# Substitutions in a minibinder against a RelE/ParE family toxin

The target is a bacterial RelE/ParE family toxin from a type II toxin-antitoxin system.

Target sequence: MLRASVSNSARRFVESREPKHRRQILNKILSLCQNPTPADSQPLKGTQLGERRATVGEYRIIYWVVQSEEEGLPDILYVGGIGKRNDDEVYRRFAR

Starting 86-residue minibinder: MREEIREALERTLAAVARARSYEEKLELIRDFAREFYAIVKKYGATEEEKIRAGYYVLWRLGEESGVEMEDIVEIFREASEESARQ

This is the structural model for those sequences.
């Protein structure tokens, strides 16, 4: 099971959501920590590193896995960005 | 390769900690991104080795630099494109 870590901007985005949507996003992140490659996740096209995206409701989560360098510590699920699916700003910054 | 990248990252983070403006932090990270791809090229790293090293340095920079991840990603994209044009 991976350990979650979230970028500052992604955390601010989640915190600004309505309670129901905030819960949906956080539950999805927990689900990704259990399985980072679910069927509804895909590598981003056009990125140099192939960061992954997953969808929850009207939101898109951009993330990748960082391998832990210390034995006994879990790998990190790092959430680099979160935005609405129709918001080109988040997609454009990561997918370009 | 990984040790050389880590050493460059540590120097960059130390310099970023002393930076006096956000723009100075961005420029320091641009310099690191160019060095990152130069090191990757020097060692003939595989695509998988490059990606794993990239994920690590992006995570460290996001956590420790005070620069927004969106800006860091754009800097690395630009550096990657510059490297590919050689």
């Amino acid at each position: 099971m991976l350990r979650a870590s979230v970028s500052n901007s992604a955390r601010r985005f989640v915190e600004s959501r309505e309670p129901k949507h905030r819960r949906q996003i956080l539950n999805k992140i927990l689900s990704l920590c259990q399985n980072p490659t679910p069927a509804d996740s895909q590598p981003l096209k056009g990125t140099q590193l192939g960061e992954r995206r997953a969808t929850v409701g009207e939101y898109r989560i951009i993330y990748w896995v960082v391998q832990s360098e210390e034995e006994g510590l879990p790998d990190i699920l790092y959430v680099g960005g979160i935005g609405k699916r129709n918001d080109d700003e988040v997609y454009r910054r990561f997918a370009r | 390769m990984r040790e050389e990248i880590r050493e460059a990252l540590e120097r960059t983070l130390a310099a970023v900690a002393r930076a006096r403006s956000y723009e100075e932090k961005l420029e320091l990270i641009r310099d690191f991104a160019r060095e990152f791809y130069a090191i990757v090229k020097k060692y003939g790293a595989t695509e998988e080795e490059k990606i794993r090293a990239g994920y690590y340095v992006l995570w460290r920079l996001g956590e420790e630099s005070g620069v927004e991840m969106e800006d860091i990603v754009e800097i690395f994209r630009e550096a990657s494109e510059e490297s590919a044009r050689q």

The site on the target comprised hydrophobic strand residues (W64, V66, I76, Y78), the Q48–E51 loop, and helix residues including S9, R93 and F94. The binder met it mainly through helices 3 and 4.

All structures and outcomes here were predicted, and none was measured. Each round altered the working design, meaning the best one so far.

## 1. Y55F

Binder Y55, on helix 3, lay against target L49 and W64 and hydrogen-bonded to the backbone of L49, G50 and W64. In simulations of the complex, the Y55F variant was predicted to bind less favorably than the starting design. F55 touched the same residues and E51 but made none of those bonds, which probably explained the decline.

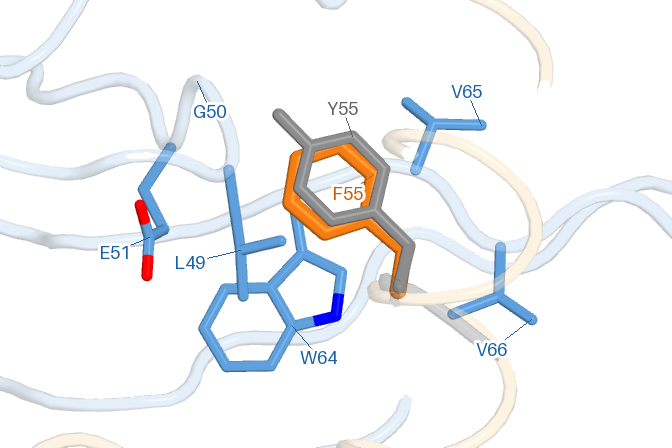
Y55F, with the old side chain gray, the new one orange, and target residues including L49, G50 and W64 blue. Dashes in these pictures mark polar contacts in a single prediction; only those that persist from model to model count as bonds in the text.

## 2. Y55Q/L58R/E74R

Besides Y55, this round changed binder L58, which rested on target W64, and E74 on helix 4, which paired with target R96. Upon Y55Q/L58R/E74R, the complex was predicted to form more readily, and this became the working design.

Q55 kept the L49 backbone bond and the W64 contact. R58 lay along target L49 and W64, bonded to the L49 backbone and formed a salt bridge with E51. R74 had no stable partner, and binder S80 lost its bond to target Q48. The helix 3 changes seemed the likelier source of the gain, though neither was tested alone here.

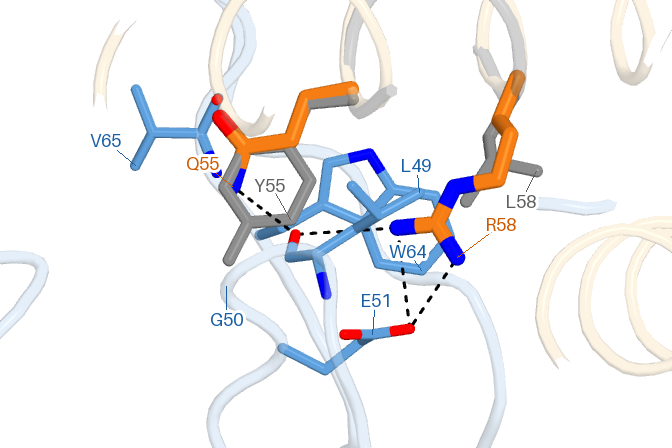
Y55Q and L58R beside target L49, G50, E51 and W64.

## 3. R58Q

Binder R58 spanned target L49, E51 and W64. The predicted call on R58Q was far worse. Glutamine still touched L49 and hydrogen-bonded to E51, but gave up the salt bridge, the backbone bond and the W64 contact. Leaving the tryptophan less covered may have been the main cost.

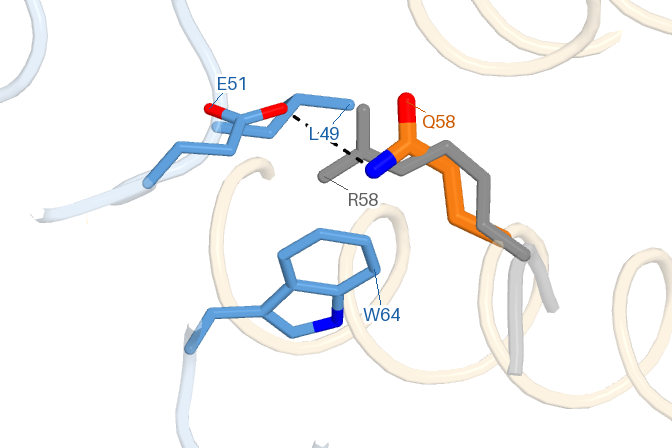
R58Q with target L49, E51 and W64.

## 4. V73F

Binder V73, on helix 4, sat against target F94. Predicted affinity for V73F showed a large decline from the working design. The ring also reached target E51 and W64, while binder R58 lost contact with W64, suggesting that the added bulk displaced a useful neighbor.

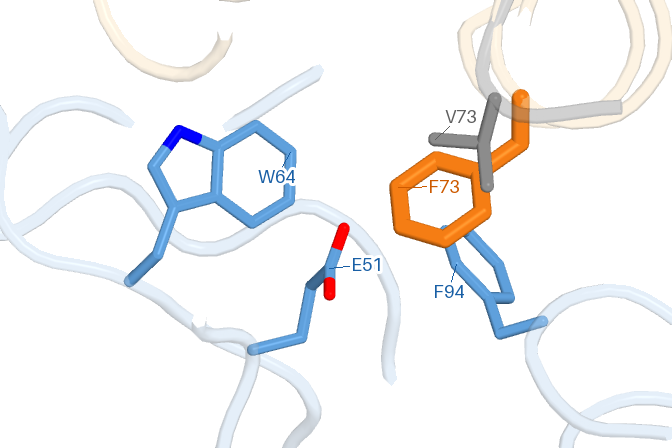
V73F with target E51, W64 and F94.

## 5. R58L

Binder R58, in contact with target L49, E51 and W64, reverted to leucine. In this model, R58L appeared to leave the binder no better or worse at binding, and arginine stayed. Leucine covered L49 and W64 without any polar bond, so nonpolar contact probably mattered more here than charge.

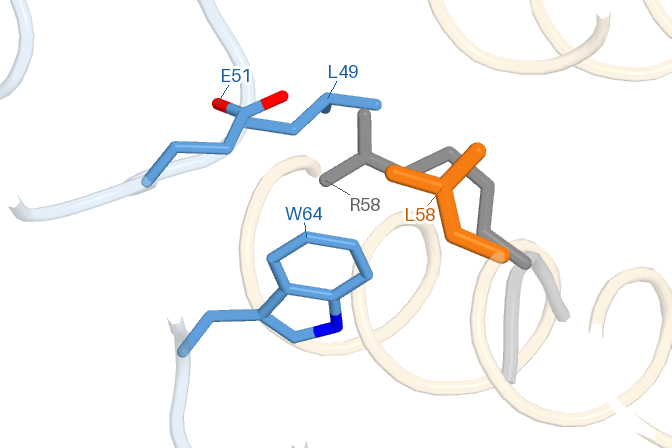
R58L with target L49, E51 and W64.

## 6. Q55R/R58L/R77L

Binder Q55 and R58 both engaged target L49 and W64, while R77 on helix 4 leaned on target R96. In simulations, the Q55R/R58L/R77L variant was predicted to bind less favorably than the working design. R55 bonded to the target's L49 and G50 backbone, L58 covered L49 and W64, and L77 met Q48. Since R58L alone was neutral, suspicion fell on the other two substitutions, but the contacts showed no clear cause.

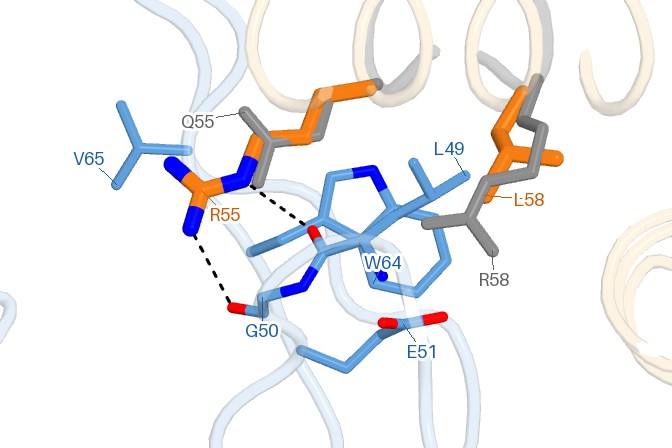
Q55R and R58L beside target L49, G50, E51 and W64.

## 7. R74E

Binder R74 had no lasting contact with the target. Upon R74E, which restored the original residue, the complex was predicted to form more readily, and the substitution was kept. Binder E74 and D71 both gained salt bridges to target R93. An acid probably suited this arginine-rich end of the target better than another positive charge.

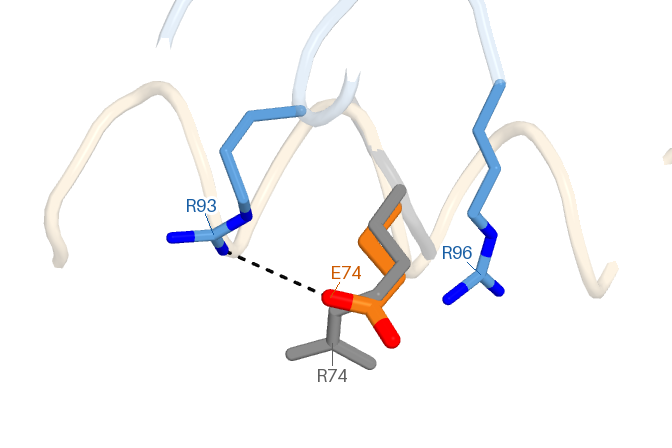
R74E with target R93 and R96.

## 8. R58Y

Binder R58 still covered target L49 and W64 and paired with E51. For R58Y, the computed call was worse. Tyrosine kept both nonpolar contacts and lost the salt bridge. Leucine had lost that bridge without penalty, so the rigid ring may have fitted poorly; binder Q55 also lost its backbone bond to W64.

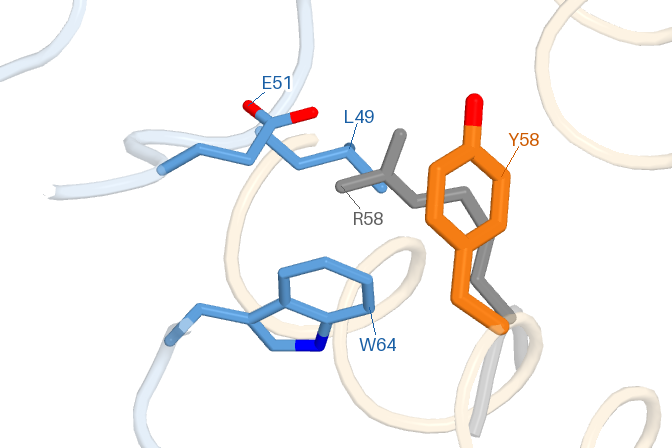
R58Y with target L49, E51 and W64.

## 9. E47P

Binder E47, early in helix 3, only grazed target Q48. Predicted affinity for E47P improved on the working design, and the proline was carried forward. It made no persistent target contact, so the interface did not explain the gain. Proline often suits the first turn of a helix and may have steadied this one.

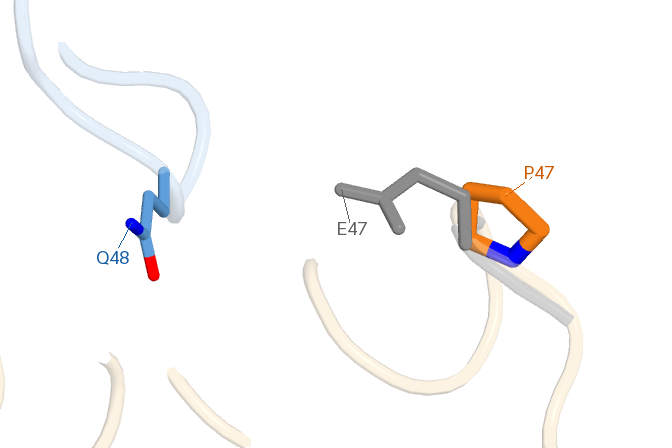
E47P with target Q48.

## 10. E70A

Binder E70, on helix 4, hydrogen-bonded to target S9 and lay against R93 and F94. In this model, E70A appeared to leave the binder far worse at binding. Alanine retained only the R93 contact, presumably because it was too short to reach F94 and had no polar group for S9.

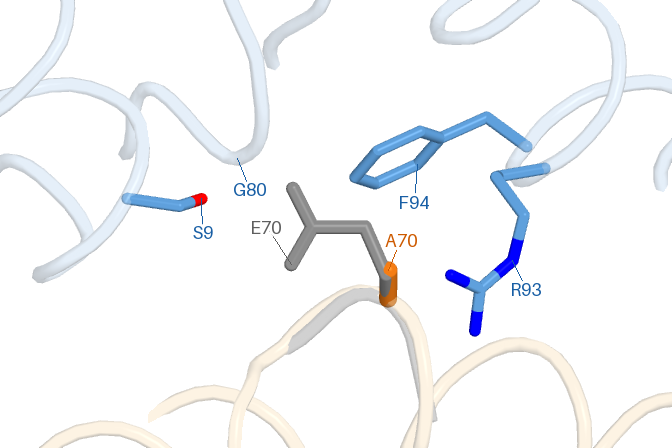
E70A with target S9, G80, R93 and F94.

## 11. W59S

Binder W59, on helix 3, covered target V66, I76 and Y78. In simulations, the W59S variant was predicted to bind far less favorably than the working design. Its placement was too uncertain for contacts to be read. A small polar serine probably could not replace the broad indole on this hydrophobic patch.

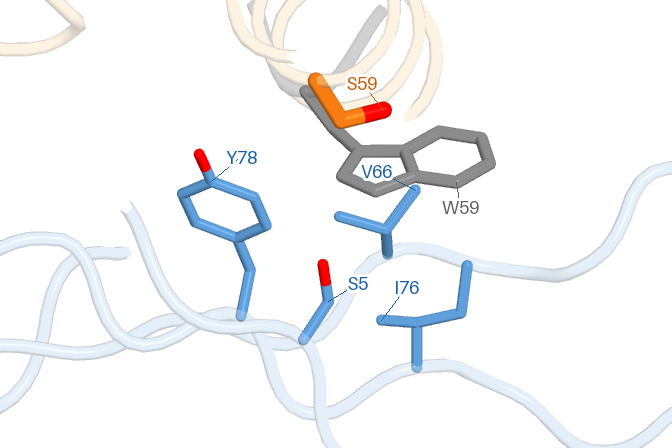
W59S with target S5, V66, I76 and Y78.

## 12. E70T/R77Y/S80N

On binder helix 4, E70 bonded to target S9, R77 touched R96, and S80 bonded to Q48. Upon E70T/R77Y/S80N, the complex was predicted to form much less readily. T70 bonded to target R93 instead of S9, Y77 met T47 and R96, and N80 merely brushed the Q48 loop. Binder R58 also lost its salt bridge. The cost could not be assigned to any one substitution.

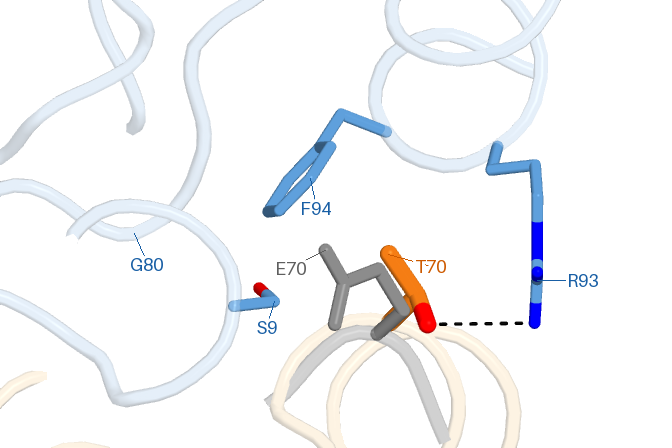
E70T with target S9, G80, R93 and F94.

## 13. Y56W

Binder Y56, on helix 3, rested against target V66 and E69. The predicted call on Y56W was worse. Tryptophan touched the same residues, so the larger ring found no new partner, and the contacts left the decline unexplained.

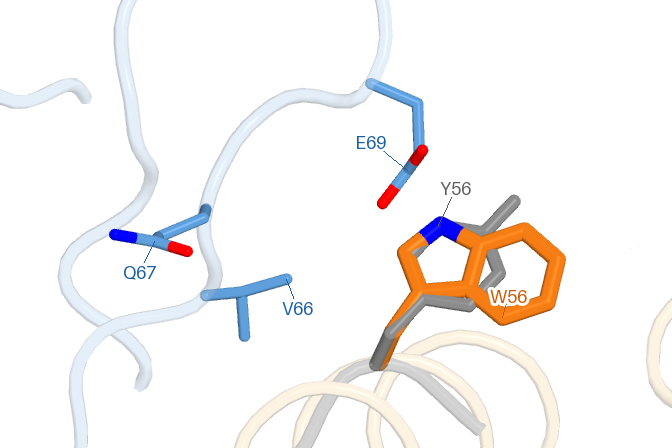
Y56W with target V66, Q67 and E69.

## 14. K50Y

Binder K50, on helix 3, skimmed target Q48 and L49. Predicted affinity for K50Y showed no real departure from the working design, so lysine stayed. Tyrosine made equally faint contact, as might be expected at the rim of the interface.

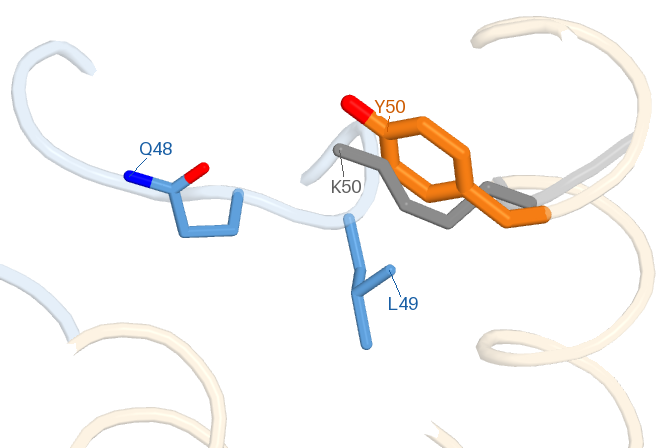
K50Y with target Q48 and L49.

## 15. Y37R/E70D/R77K

Binder Y37, on helix 2, scarcely reached target L49, while E70 bonded to S9 and R77 lay beside R96. In this model, Y37R/E70D/R77K appeared to leave the binder far worse at binding.

R37 grazed target Q48, and K77 bonded to the backbone of R92, R93 and F94. D70 paired with target R93 but missed S9, and binder D71 and E74 lost their bridges to R93. The shorter acid was a plausible cause, though it was not tested alone.

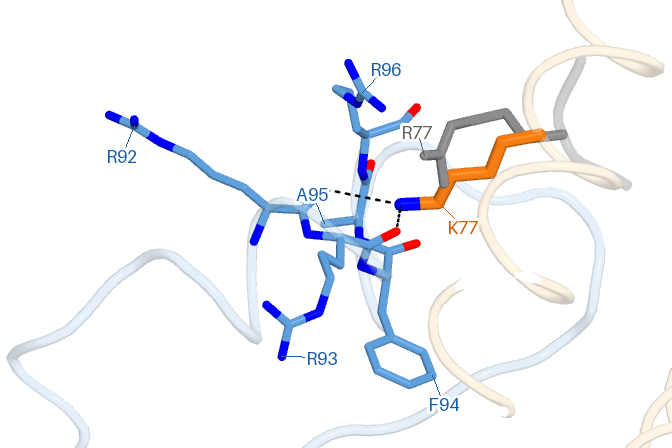
R77K with target R92, R93, F94 and R96.

## 16. E70K

This substitution reversed the charge of binder E70, which contacted target S9, R93 and F94. In simulations, the E70K variant was predicted to bind far less favorably than the working design. Lysine touched only R93, and the salt bridges from binder D71 and E74 disappeared. Charge repulsion probably compounded the loss of the S9 bond.

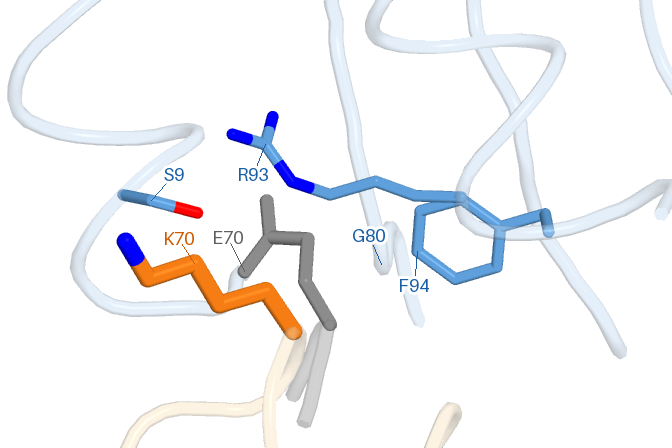
E70K with target S9, G80, R93 and F94.

## 17. I51F/E63D/M69E

On binder helix 3, I51 touched target L49 and E63 lay loosely near S5, V6 and Y78. M69, on helix 4, nestled among target W64, Y78 and F94. Upon I51F/E63D/M69E, the complex was predicted to form much less readily.

F51 spread over target Q48–G50, D63 bonded to S5, and E69 bonded to Y78 but left W64. Binder E70 also lost its S9 bond. Placing a charge among aromatic rings was a likely cost, although the three effects could not be separated.

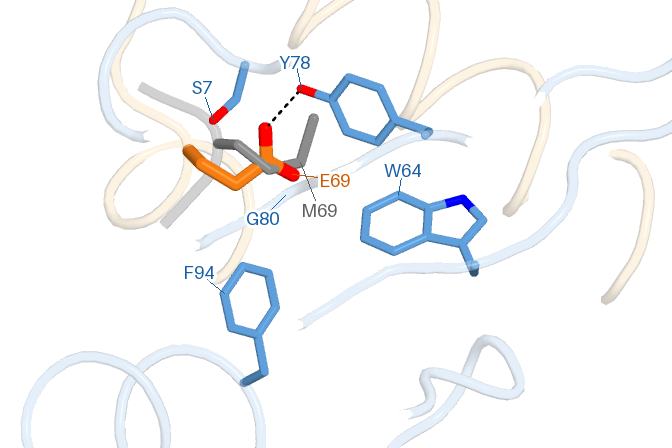
M69E with target W64, Y78, G80 and F94.

## Final design and what the predictions favor

The best design came from round 9 and differed from the start by E47P/Y55Q/L58R. It was predicted to bind far better than the starting design, with a confidently modelled interface.

Final sequence: MREEIREALERTLAAVARARSYEEKLELIRDFAREFYAIVKKYGATPEEKIRAGQYVRWRLGEESGVEMEDIVEIFREASEESARQ

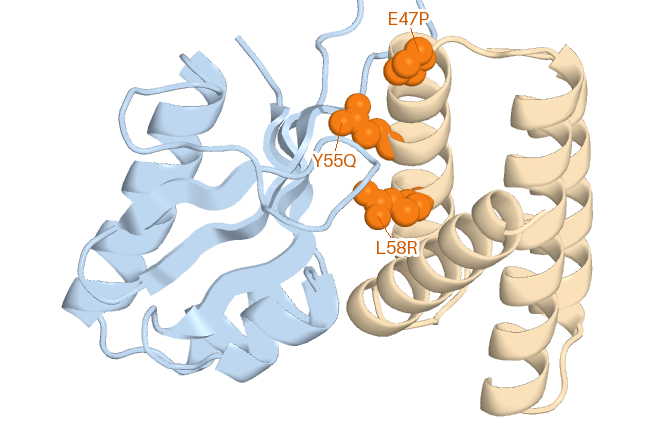
The final complex, with the target pale blue, the binder pale orange, and side chains that differ from the start as orange spheres.

The predictions favor a hydrophobic center, with binder W59 over target V66, I76 and Y78, a compact V73 against F94, and probably a nonpolar M69 among the aromatic rings. Binder position 58 does best with arginine or leucine lying across target L49 and W64. Position 55 appears to want a side chain that hydrogen-bonds to the target's loop backbone, as glutamine did.

On binder helix 4, the predictions favor glutamate at 70, the only residue tried there that bonded to target S9, and glutamate over arginine at 74, near target R93. Proline is favored at binder position 47 despite making no lasting contact. They argue against shrinking W59, shortening E70 or reversing its charge, placing glutamine at 58, and adding larger rings at 56, 58 or 73.